# Reworking a minibinder for a TPR domain protein

The surface this binder covers is mostly helical, with exposed leucines and aromatic rings alongside charged side chains. It belongs to an ancillary SecYEG translocon subunit/cell division coordinator CpoB TPR domain-containing protein from unclassified Deltaproteobacteria. All structures and binding effects here are computed, not measured.

The target sequence: MTRAALQLLIALASLGFMSGCYEGPAPALLSDQTTEAAMAMAQSYHTQADIAVENNDLQSAANAMTELIEALERTSKRQDEVADLVMDASGRLSRILSEEGKLDEALEAVESGLERGGERSKTSLFAGYLWQSRGDILRQQGDDRGAVESHRAAIVIFKRLLDQKPSQKP

The starting 64-residue minibinder: MFKLYAGYKALGFSEEETEEEIVEAMREALEELEEEFPGQPVTLEILLRRAEEIAKREIREMRR

The two are predicted to dock like this:
Amino acid sequence: MTRAALQLLIALASLGFMSGCYEGPAPALLSDQTTEAAMAMAQSYHTQADIAVENNDLQSAANAMTELIEALERTSKRQDEVADLVMDASGRLSRILSEEGKLDEALEAVESGLERGGERSKTSLFAGYLWQSRGDILRQQGDDRGAVESHRAAIVIFKRLLDQKPSQKP
Amino acid sequence: MFKLYAGYKALGFSEEETEEEIVEAMREALEELEEEFPGQPVTLEILLRRAEEIAKREIREMRR
């Protein structure tokens, strides 16, 4: 039995199964490979943030989210491949910064997440959460008009998602 | 939200399917809250919190 036969078996198993370990040819499947690597990277950084929060080390938790966002954008060729992960991490970063009382930095994190989300910032579930967070931060800063506008944007997104056709369930 | 996202992805859901499952959990949460508290307005915060619990439960059941 040669290594070529083993490589063929691994390739066949990867083609037919849902797995956390996916390897394919780089040029034709860049988005799929980047997405799997992005998920593994996000898992590691979110775990680092969890440990930091458990130790009441909010600065380290914020650093982990900042590093995750930077790593996601450095390794992706298309914004839409990591947009949802970036927006989610930005939301967590903003909540951590708000807990530290750093409202200006929290607002910057939310607004940067909405910008980095590109087209996904108009429609996705993650964008809805970011707009809600933006409204909460702006209200704490005393910008009631900005808070209302942000919360309305979140409601528009969530209403649209709720009005969409439900997914098929088994 | 990453925990829900990773949970569905580990079960083999695509990114689009994951979002659809979370939105479906939101619909179920709305139905539960309307039944439990008829006539009461539902804030977005309460809805999203209940949806998260429903989705977490669903992920646990699918892993069994």
């Amino acid at each position: 039995m040669t290594r070529a036969a083993l490589q063929l078996l691994i390739a066949l198993a990867s083609l037919g199964f849902m797995s956390g370990c996916y390897e394919g040819p780089a040029p034709a499947l860049l988005s799929d490979q980047t997405t799997e690597a992005a998920m593994a990277m996000a898992q590691s950084y979110h775990t680092q943030a969890d440990i930091a929060v458990e130790n009441n080390d909010l600065q380290s938790a914020a650093n982990a989210m900042t590093e995750l966002i930077e790593a996601l954008e450095r390794t992706s060729k298309r914004q839409d491949e990591v947009a949802d992960l970036v927006m989610d991490a930005s939301g967590r970063l903003s909540r951590i910064l708000s807990e530290e009382g750093k409202l200006d930095e929290a607002l910057e994190a939310v607004e940067s997440g909405l910008e980095r989300g590109g087209e996904r910032s108009k429609t996705s579930l993650f964008a809805g959460y970011l707009w809600q967070s933006r409204g909460d931060i702006l209200r704490q800063q005393g910008d009631d008009r900005g808070a209302v506008e942000s919360h309305r944007a979140a409601i528009v997104i969530f209403k649209r998602l709720l009005d969409q056709k439900p997914s098929q369930k088994p | 939200m990453f925990k829900l996202y990773a949970g569905y992805k580990a079960l083999g859901f695509s990114e689009e399917e994951t979002e659809e499952e979370i939105v479906e959990a939101m619909r179920e949460a709305l139905e539960e809250l309307e039944e439990e508290f008829p006539g009461q307005p539902v804030t977005l915060e309460i809805l999203l919190r209940r949806a998260e619990e429903i989705a977490k439960r669903e992920i646990r059941e699918m892993r069994r």

Each round makes one or more swaps in the reference, meaning the best design so far, and compares the result with it.

## Glu19Arg

Glu19, in the binder's second helix, forms a salt bridge with the target's Arg120, touches Ser124 and Leu125, and hydrogen-bonds to Leu125's backbone. Would Glu19Arg bind less well?

Yes, far less well by prediction, with no reliable bound structure. The swap probably turns attraction to Arg120 into repulsion.

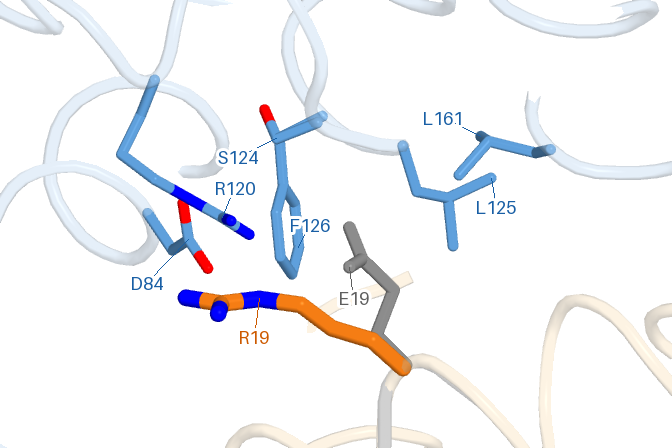
Glu19Arg laid onto the earlier pose near the target's Arg120, Ser124 and Leu125, with the old side chain gray, the new one orange and target residues blue. Only one of the repeated predictions is pictured each time, with dashes for its possible hydrogen bonds; a bond that most other predictions lack is treated as absent in the text.

## Phe2Ser

The binder's Phe2, in the first helix, nestles among the target's Met39, Ala42, Gln43, His46 and Leu85, while its backbone hydrogen-bonds to Asp88. If only improvements are worth keeping, does Phe2Ser qualify?

It doesn't: predicted binding falls sharply, and the binder's placement becomes uncertain. Small, polar serine presumably leaves the ring's space unfilled.

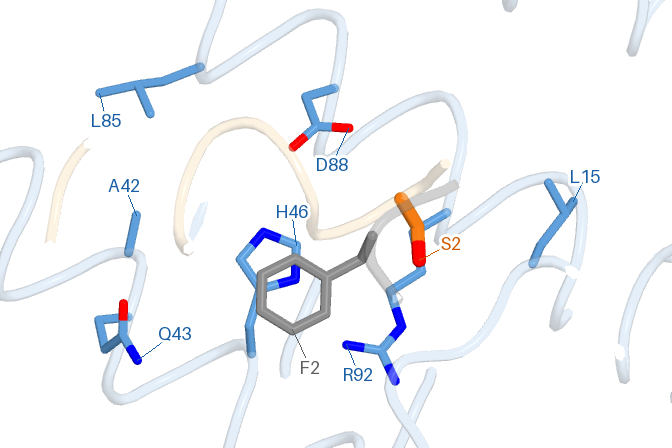
Phe2Ser with the target's Ala42, Gln43, His46 and Leu85.

## Met26Leu

Met26, in the binder's second helix, rests against the target's Phe158 and Leu162. What does Met26Leu do to affinity?

It lowers predicted affinity, and no dependable pose emerges. Both residues are hydrophobic, so shape may matter: methionine's flexible, unbranched chain could fit where leucine's fork cannot.

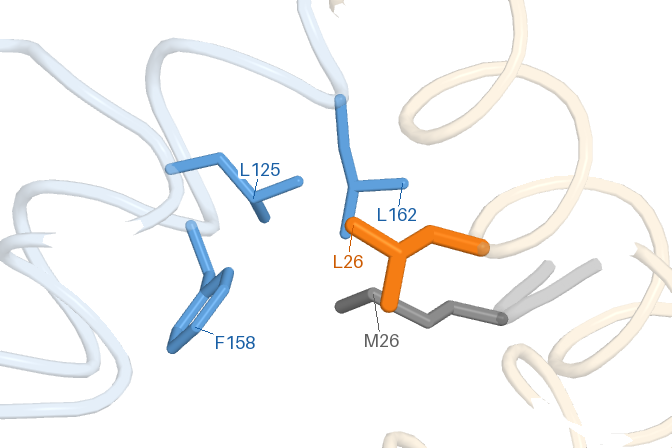
Met26Leu beside the target's Leu125, Phe158 and Leu162.

## Glu19Lys

Glu19Lys puts another base in place of the binder acid that pairs with the target's Arg120. How does recognition change?

Modelled recognition worsens greatly, without a trustworthy pose. Lysine and arginine differ in shape, so their shared positive charge is the likely problem.

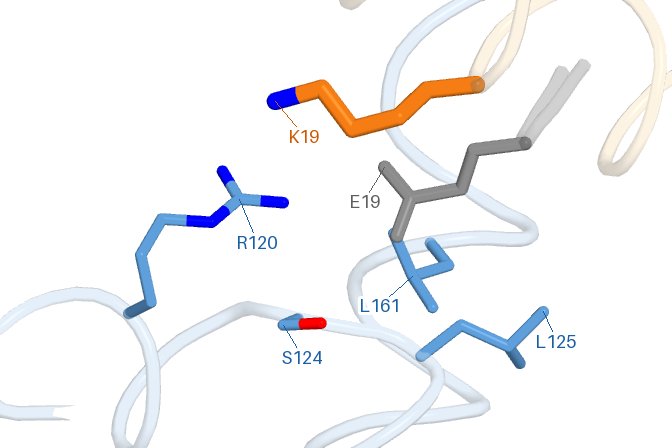
Glu19Lys near the target's Arg120, Ser124 and Leu125.

## Val23Ile/Met26Val

In the binder's second helix, Val23 touches the target's Leu161, and Met26 meets Phe158 and Leu162. Does Val23Ile/Met26Val improve affinity?

No, computed affinity drops steeply and the docking is uncertain. Valine may be too short to replace methionine, or isoleucine may crowd its neighbours; the pair cannot separate these explanations.

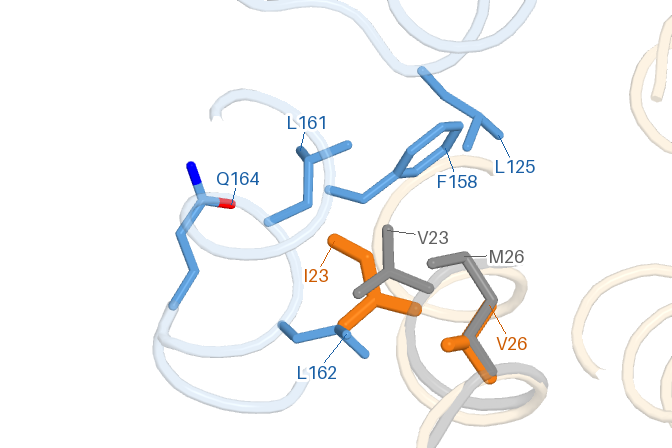
Val23Ile/Met26Val laid onto the earlier pose by the target's Phe158, Leu161 and Leu162.

## Lys9Arg

The binder's Lys9, in the first helix, leans on the target's Met39. Does Lys9Arg give the target a stronger partner?

Yes, a stronger one is predicted. Arg9 keeps Met39 and adds a salt bridge to the target's Glu81, plausibly helped by its longer reach and broad charged tip. The pose shifts: binder Lys3 pairs with target Asp50, binder Tyr5 touches and hydrogen-bonds to Glu81, and binder Met1 leaves Asp88. This variant becomes the reference.

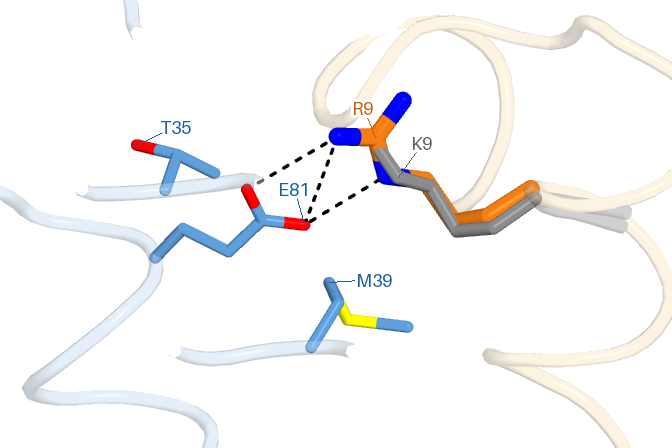
Lys9Arg with the target's Thr35, Met39 and Glu81, the old binder laid onto the new pose.

## Glu15Phe/Arg27Ala

Both positions lie in the binder's second helix. Glu15 touches the target's Glu81 and hydrogen-bonds to its backbone, but sits close to the like charges of Glu81 and Asp84. Arg27 hydrogen-bonds to the target's backbone at Leu161, Leu162 and Gln164. Would Glu15Phe/Arg27Ala bind less well?

No, it is predicted to bind far better. Phe15 lies against the target's Thr35, Met39, Glu81, Asp84 and Leu85, and Ala27 touches Lys165. As the pose shifts, binder Arg9 gains a salt bridge to Glu36, while binder Tyr5 leaves Met39 and Glu81. Trading repulsion for hydrophobic contact is an appealing explanation, though neither swap is tested alone. Both join the reference.

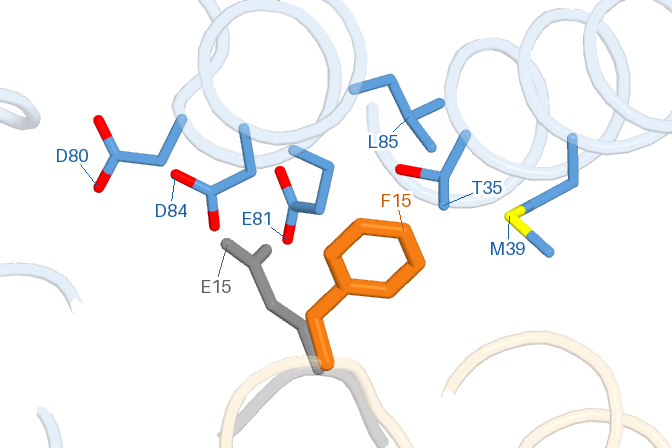
Glu15Phe among the target's Thr35, Met39, Glu81, Asp84 and Leu85.

## Tyr5Lys/Glu52Arg

The binder's Tyr5, in the first helix, contacts the target's Phe126, and Glu52, in the third, hydrogen-bonds to the target's Tyr129. Does Tyr5Lys/Glu52Arg earn a place?

It doesn't: expected binding falls a long way, with no convincing pose. An aromatic contact and a hydrogen-bond acceptor are removed together, and either loss could be responsible.

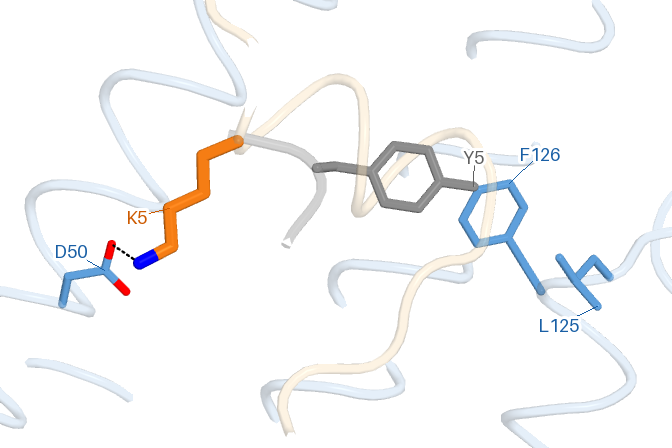
Tyr5Lys with the target's Leu125 and Phe126.

## Met26Tyr/Leu30Val

The binder's Met26 meets the target's Phe158 and Leu162, while Leu30, a turn along the helix, only grazes Leu162. What does Met26Tyr/Leu30Val do to affinity?

It greatly lowers predicted affinity. Tyr26 touches Leu125 and Phe158 but misses Leu162, which Val30 still grazes. Binder Tyr5 regains Met39 and Glu81, but Phe15 loses Met39 and Leu85, and Arg9 loses a salt bridge it makes to the target's Asp32 in the reference. The bulky ring may unsettle the interface, though Val30 could contribute.

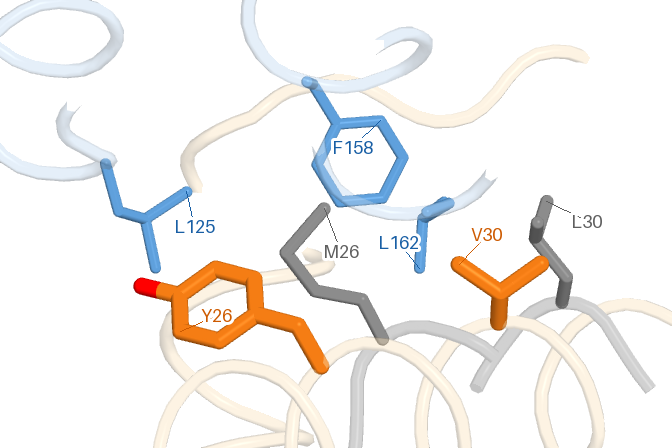
Met26Tyr/Leu30Val near the target's Leu125, Phe158 and Leu162.

## Lys3Ser

In the current reference, the binder's first-helix Lys3 only brushes the target's Asp50. How does Lys3Ser alter recognition?

Predicted recognition is essentially unchanged, so the reference stays. Ser3 makes no lasting target contact, suggesting that the lysine contributes little.

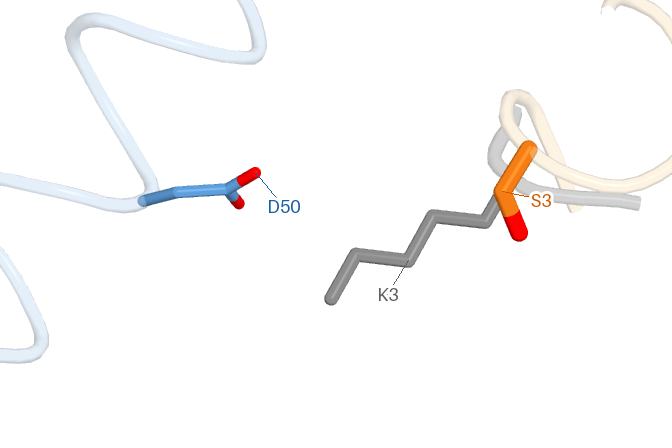
Lys3Ser and the target's Asp50.

## Tyr5Lys

This round replaces only the binder's Tyr5, the ring against the target's Phe126. Does Tyr5Lys improve affinity?

No, modelled affinity plunges and the pose is unreliable. This swap is therefore damaging even without Glu52Arg. A flexible, charged chain is probably a poor substitute for a ring beside phenylalanine.

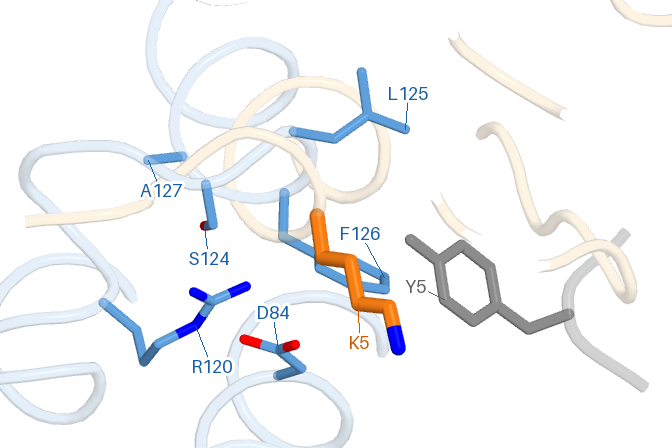
Tyr5Lys laid onto the earlier pose near the target's Ser124, Leu125 and Phe126.

## Glu28Tyr

Glu28, in the binder's second helix, has no persistent contact with the target. Does Glu28Tyr make a stronger partner?

No, a much weaker one is predicted. Tyr28 makes no persistent contact either. Binder Arg9 loses its bridge to the target's Asp32, but the contacts do not really explain so large a drop.

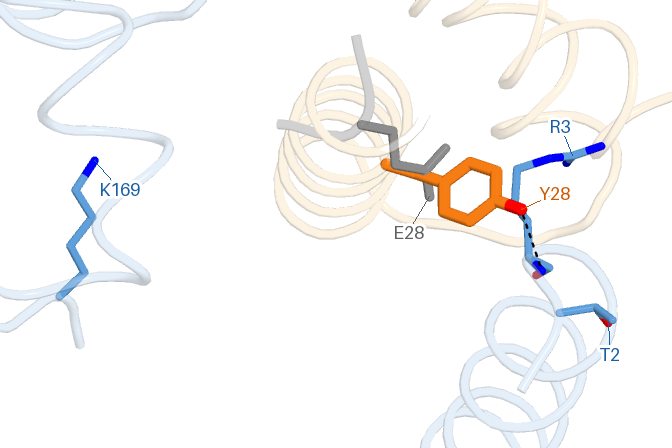
Glu28Tyr with the target's Thr2, Arg3 and Lys169.

## Arg9Lys/Phe15Asp

The binder's Arg9 bridges to the target's Asp32 and Glu36 and touches Met39. Binder Phe15 covers Thr35, Met39, Glu81, Asp84 and Leu85. Would Arg9Lys/Phe15Asp bind less well?

Yes, far less well by prediction. Lys9 keeps only Met39, and Asp15 scarcely reaches Thr35, although binder Tyr5 picks up Met39 and Leu85. Lost salt bridges, lost ring contacts and an acid returned to an acidic neighbourhood could all contribute.

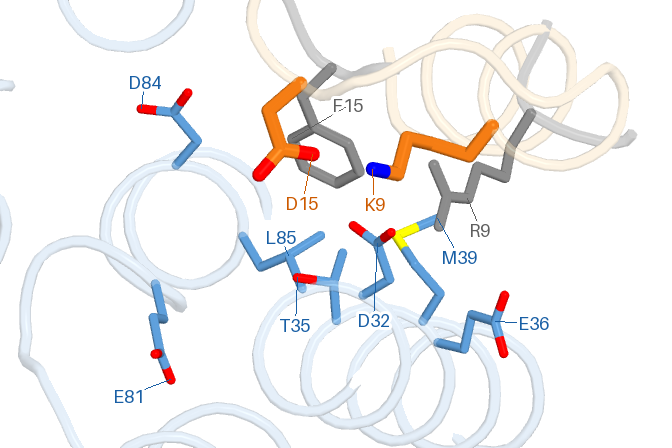
Arg9Lys/Phe15Asp with the target's Asp32, Thr35, Glu36, Met39, Glu81 and Asp84.

## Ile22Phe/Leu48Phe

The binder's Ile22, in the second helix, touches the target's Leu125. Leu48, in the third, meets the target's Tyr129 and Phe158. Does Ile22Phe/Leu48Phe qualify as an improvement?

It doesn't: computed binding drops heavily. Both rings keep the old partners, and Phe48 adds Gln132, but the pose shifts and binder Arg9 loses Asp32. The added bulk may push the binder out of position.

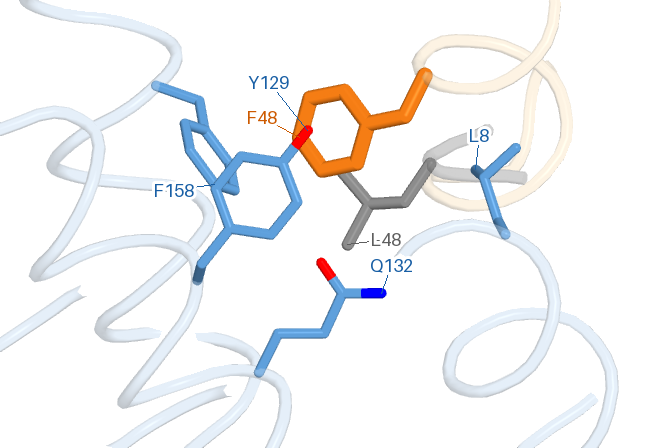
Leu48Phe beside the target's Tyr129, Gln132 and Phe158.

## Glu19Gln

The binder's Glu19 still pairs with the target's Arg120, touches Leu125 and hydrogen-bonds to its backbone. What does the similarly shaped but neutral Glu19Gln do to affinity?

It lowers predicted affinity. Gln19 hydrogen-bonds to the target's Asp84 and Arg120, but the salt bridge and Leu125 contacts are gone. Binder Phe15 trades Met39 and Leu85 for Asp80, while Tyr5 gains Met39 and Arg9 gains Glu81. With arginine and lysine also unfavorable here, the negative charge itself seems to matter.

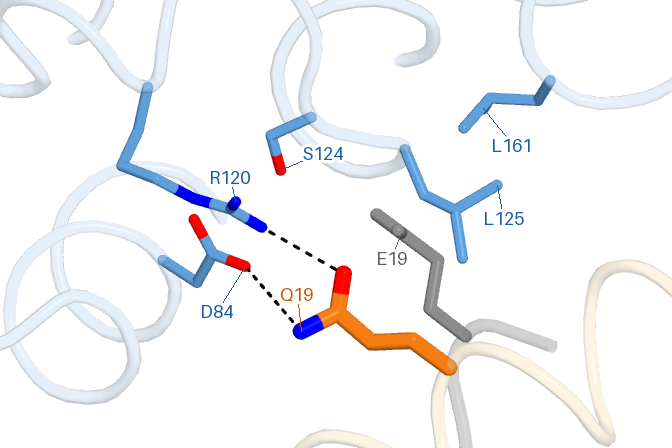
Glu19Gln with the target's Asp84, Arg120 and Leu125.

## Phe15Ile/Glu17Met

In the binder's second helix, Phe15 spreads across the target patch around Met39 and Leu85, while Glu17 has no regular target partner. How does Phe15Ile/Glu17Met alter recognition?

Modelled recognition worsens markedly, leaving no credible pose. Isoleucine may cover less of the patch than a flat ring does, but an indirect effect of Met17 cannot be excluded.

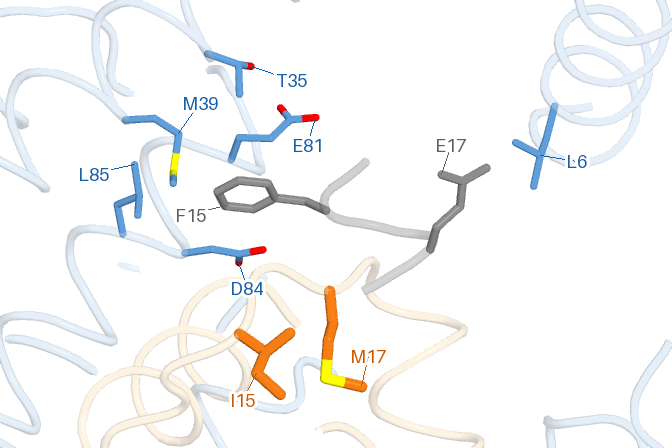
Phe15Ile/Glu17Met laid onto the earlier pose by the target's Thr35, Met39, Glu81, Asp84 and Leu85.

## Leu48Phe

Here only the binder's Leu48 changes, where it meets the target's Tyr129 and Phe158. Does Leu48Phe improve affinity?

No, predicted affinity holds about steady, and the reference stays. Phe48 keeps Tyr129 but loses Phe158, while binder Leu44 gains the target's Ile155. The earlier drop with Ile22Phe/Leu48Phe therefore probably comes from Phe22, or from combining the two rings.

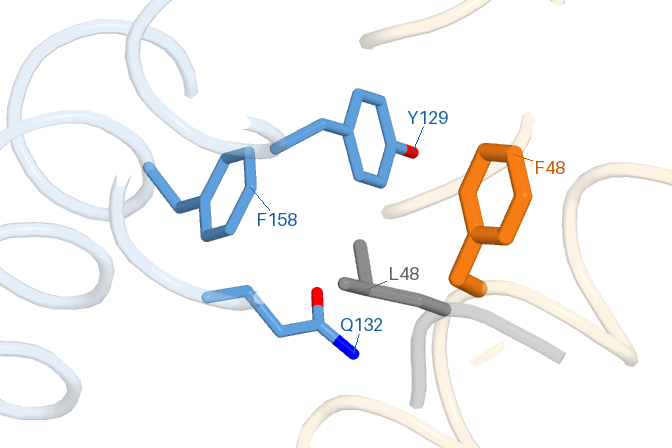
Leu48Phe near the target's Tyr129, Gln132 and Phe158.

## The resulting design

The best design carries Lys9Arg/Glu15Phe/Arg27Ala. It is predicted to bind far better than the start, with a confidently modelled interface.

Its sequence: MFKLYAGYRALGFSFEETEEEIVEAMAEALEELEEEFPGQPVTLEILLRRAEEIAKREIREMRR

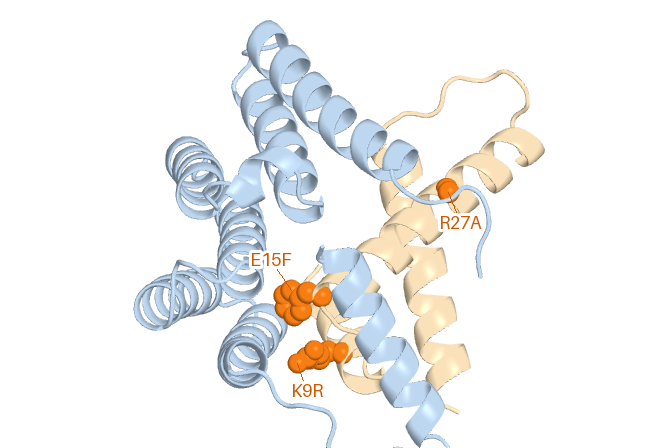
The whole final complex, with the target pale blue, the binder pale orange and side chains that differ from the start as orange spheres.

## What this target wants from a binder

The predictions favor aromatic rings at binder positions 2 and 5: phenylalanine among the target's Met39, His46 and Leu85, and tyrosine against Phe126. Phenylalanine at binder position 15, over Met39 and Leu85, also looks favorable, though its gain comes together with Ala27.

They favor complementary charges too, with binder Arg9 facing the target's Asp32 and Glu36, and binder Glu19 facing Arg120. Against the target's Leu125, Phe158 and Leu162, the preferred arrangement keeps the binder's hydrophobic Ile22 and flexible Met26. Binder position 3 tolerates serine and position 48 phenylalanine, without predicted gain.

The predictions argue against a positive or neutral residue at binder position 19, serine at 2, lysine at 5 and leucine at 26. Less certainly, they discourage an acid at 15 and extra bulk at 22 or 26. Even positions without target contacts deserve care, as tyrosine at 28 shows.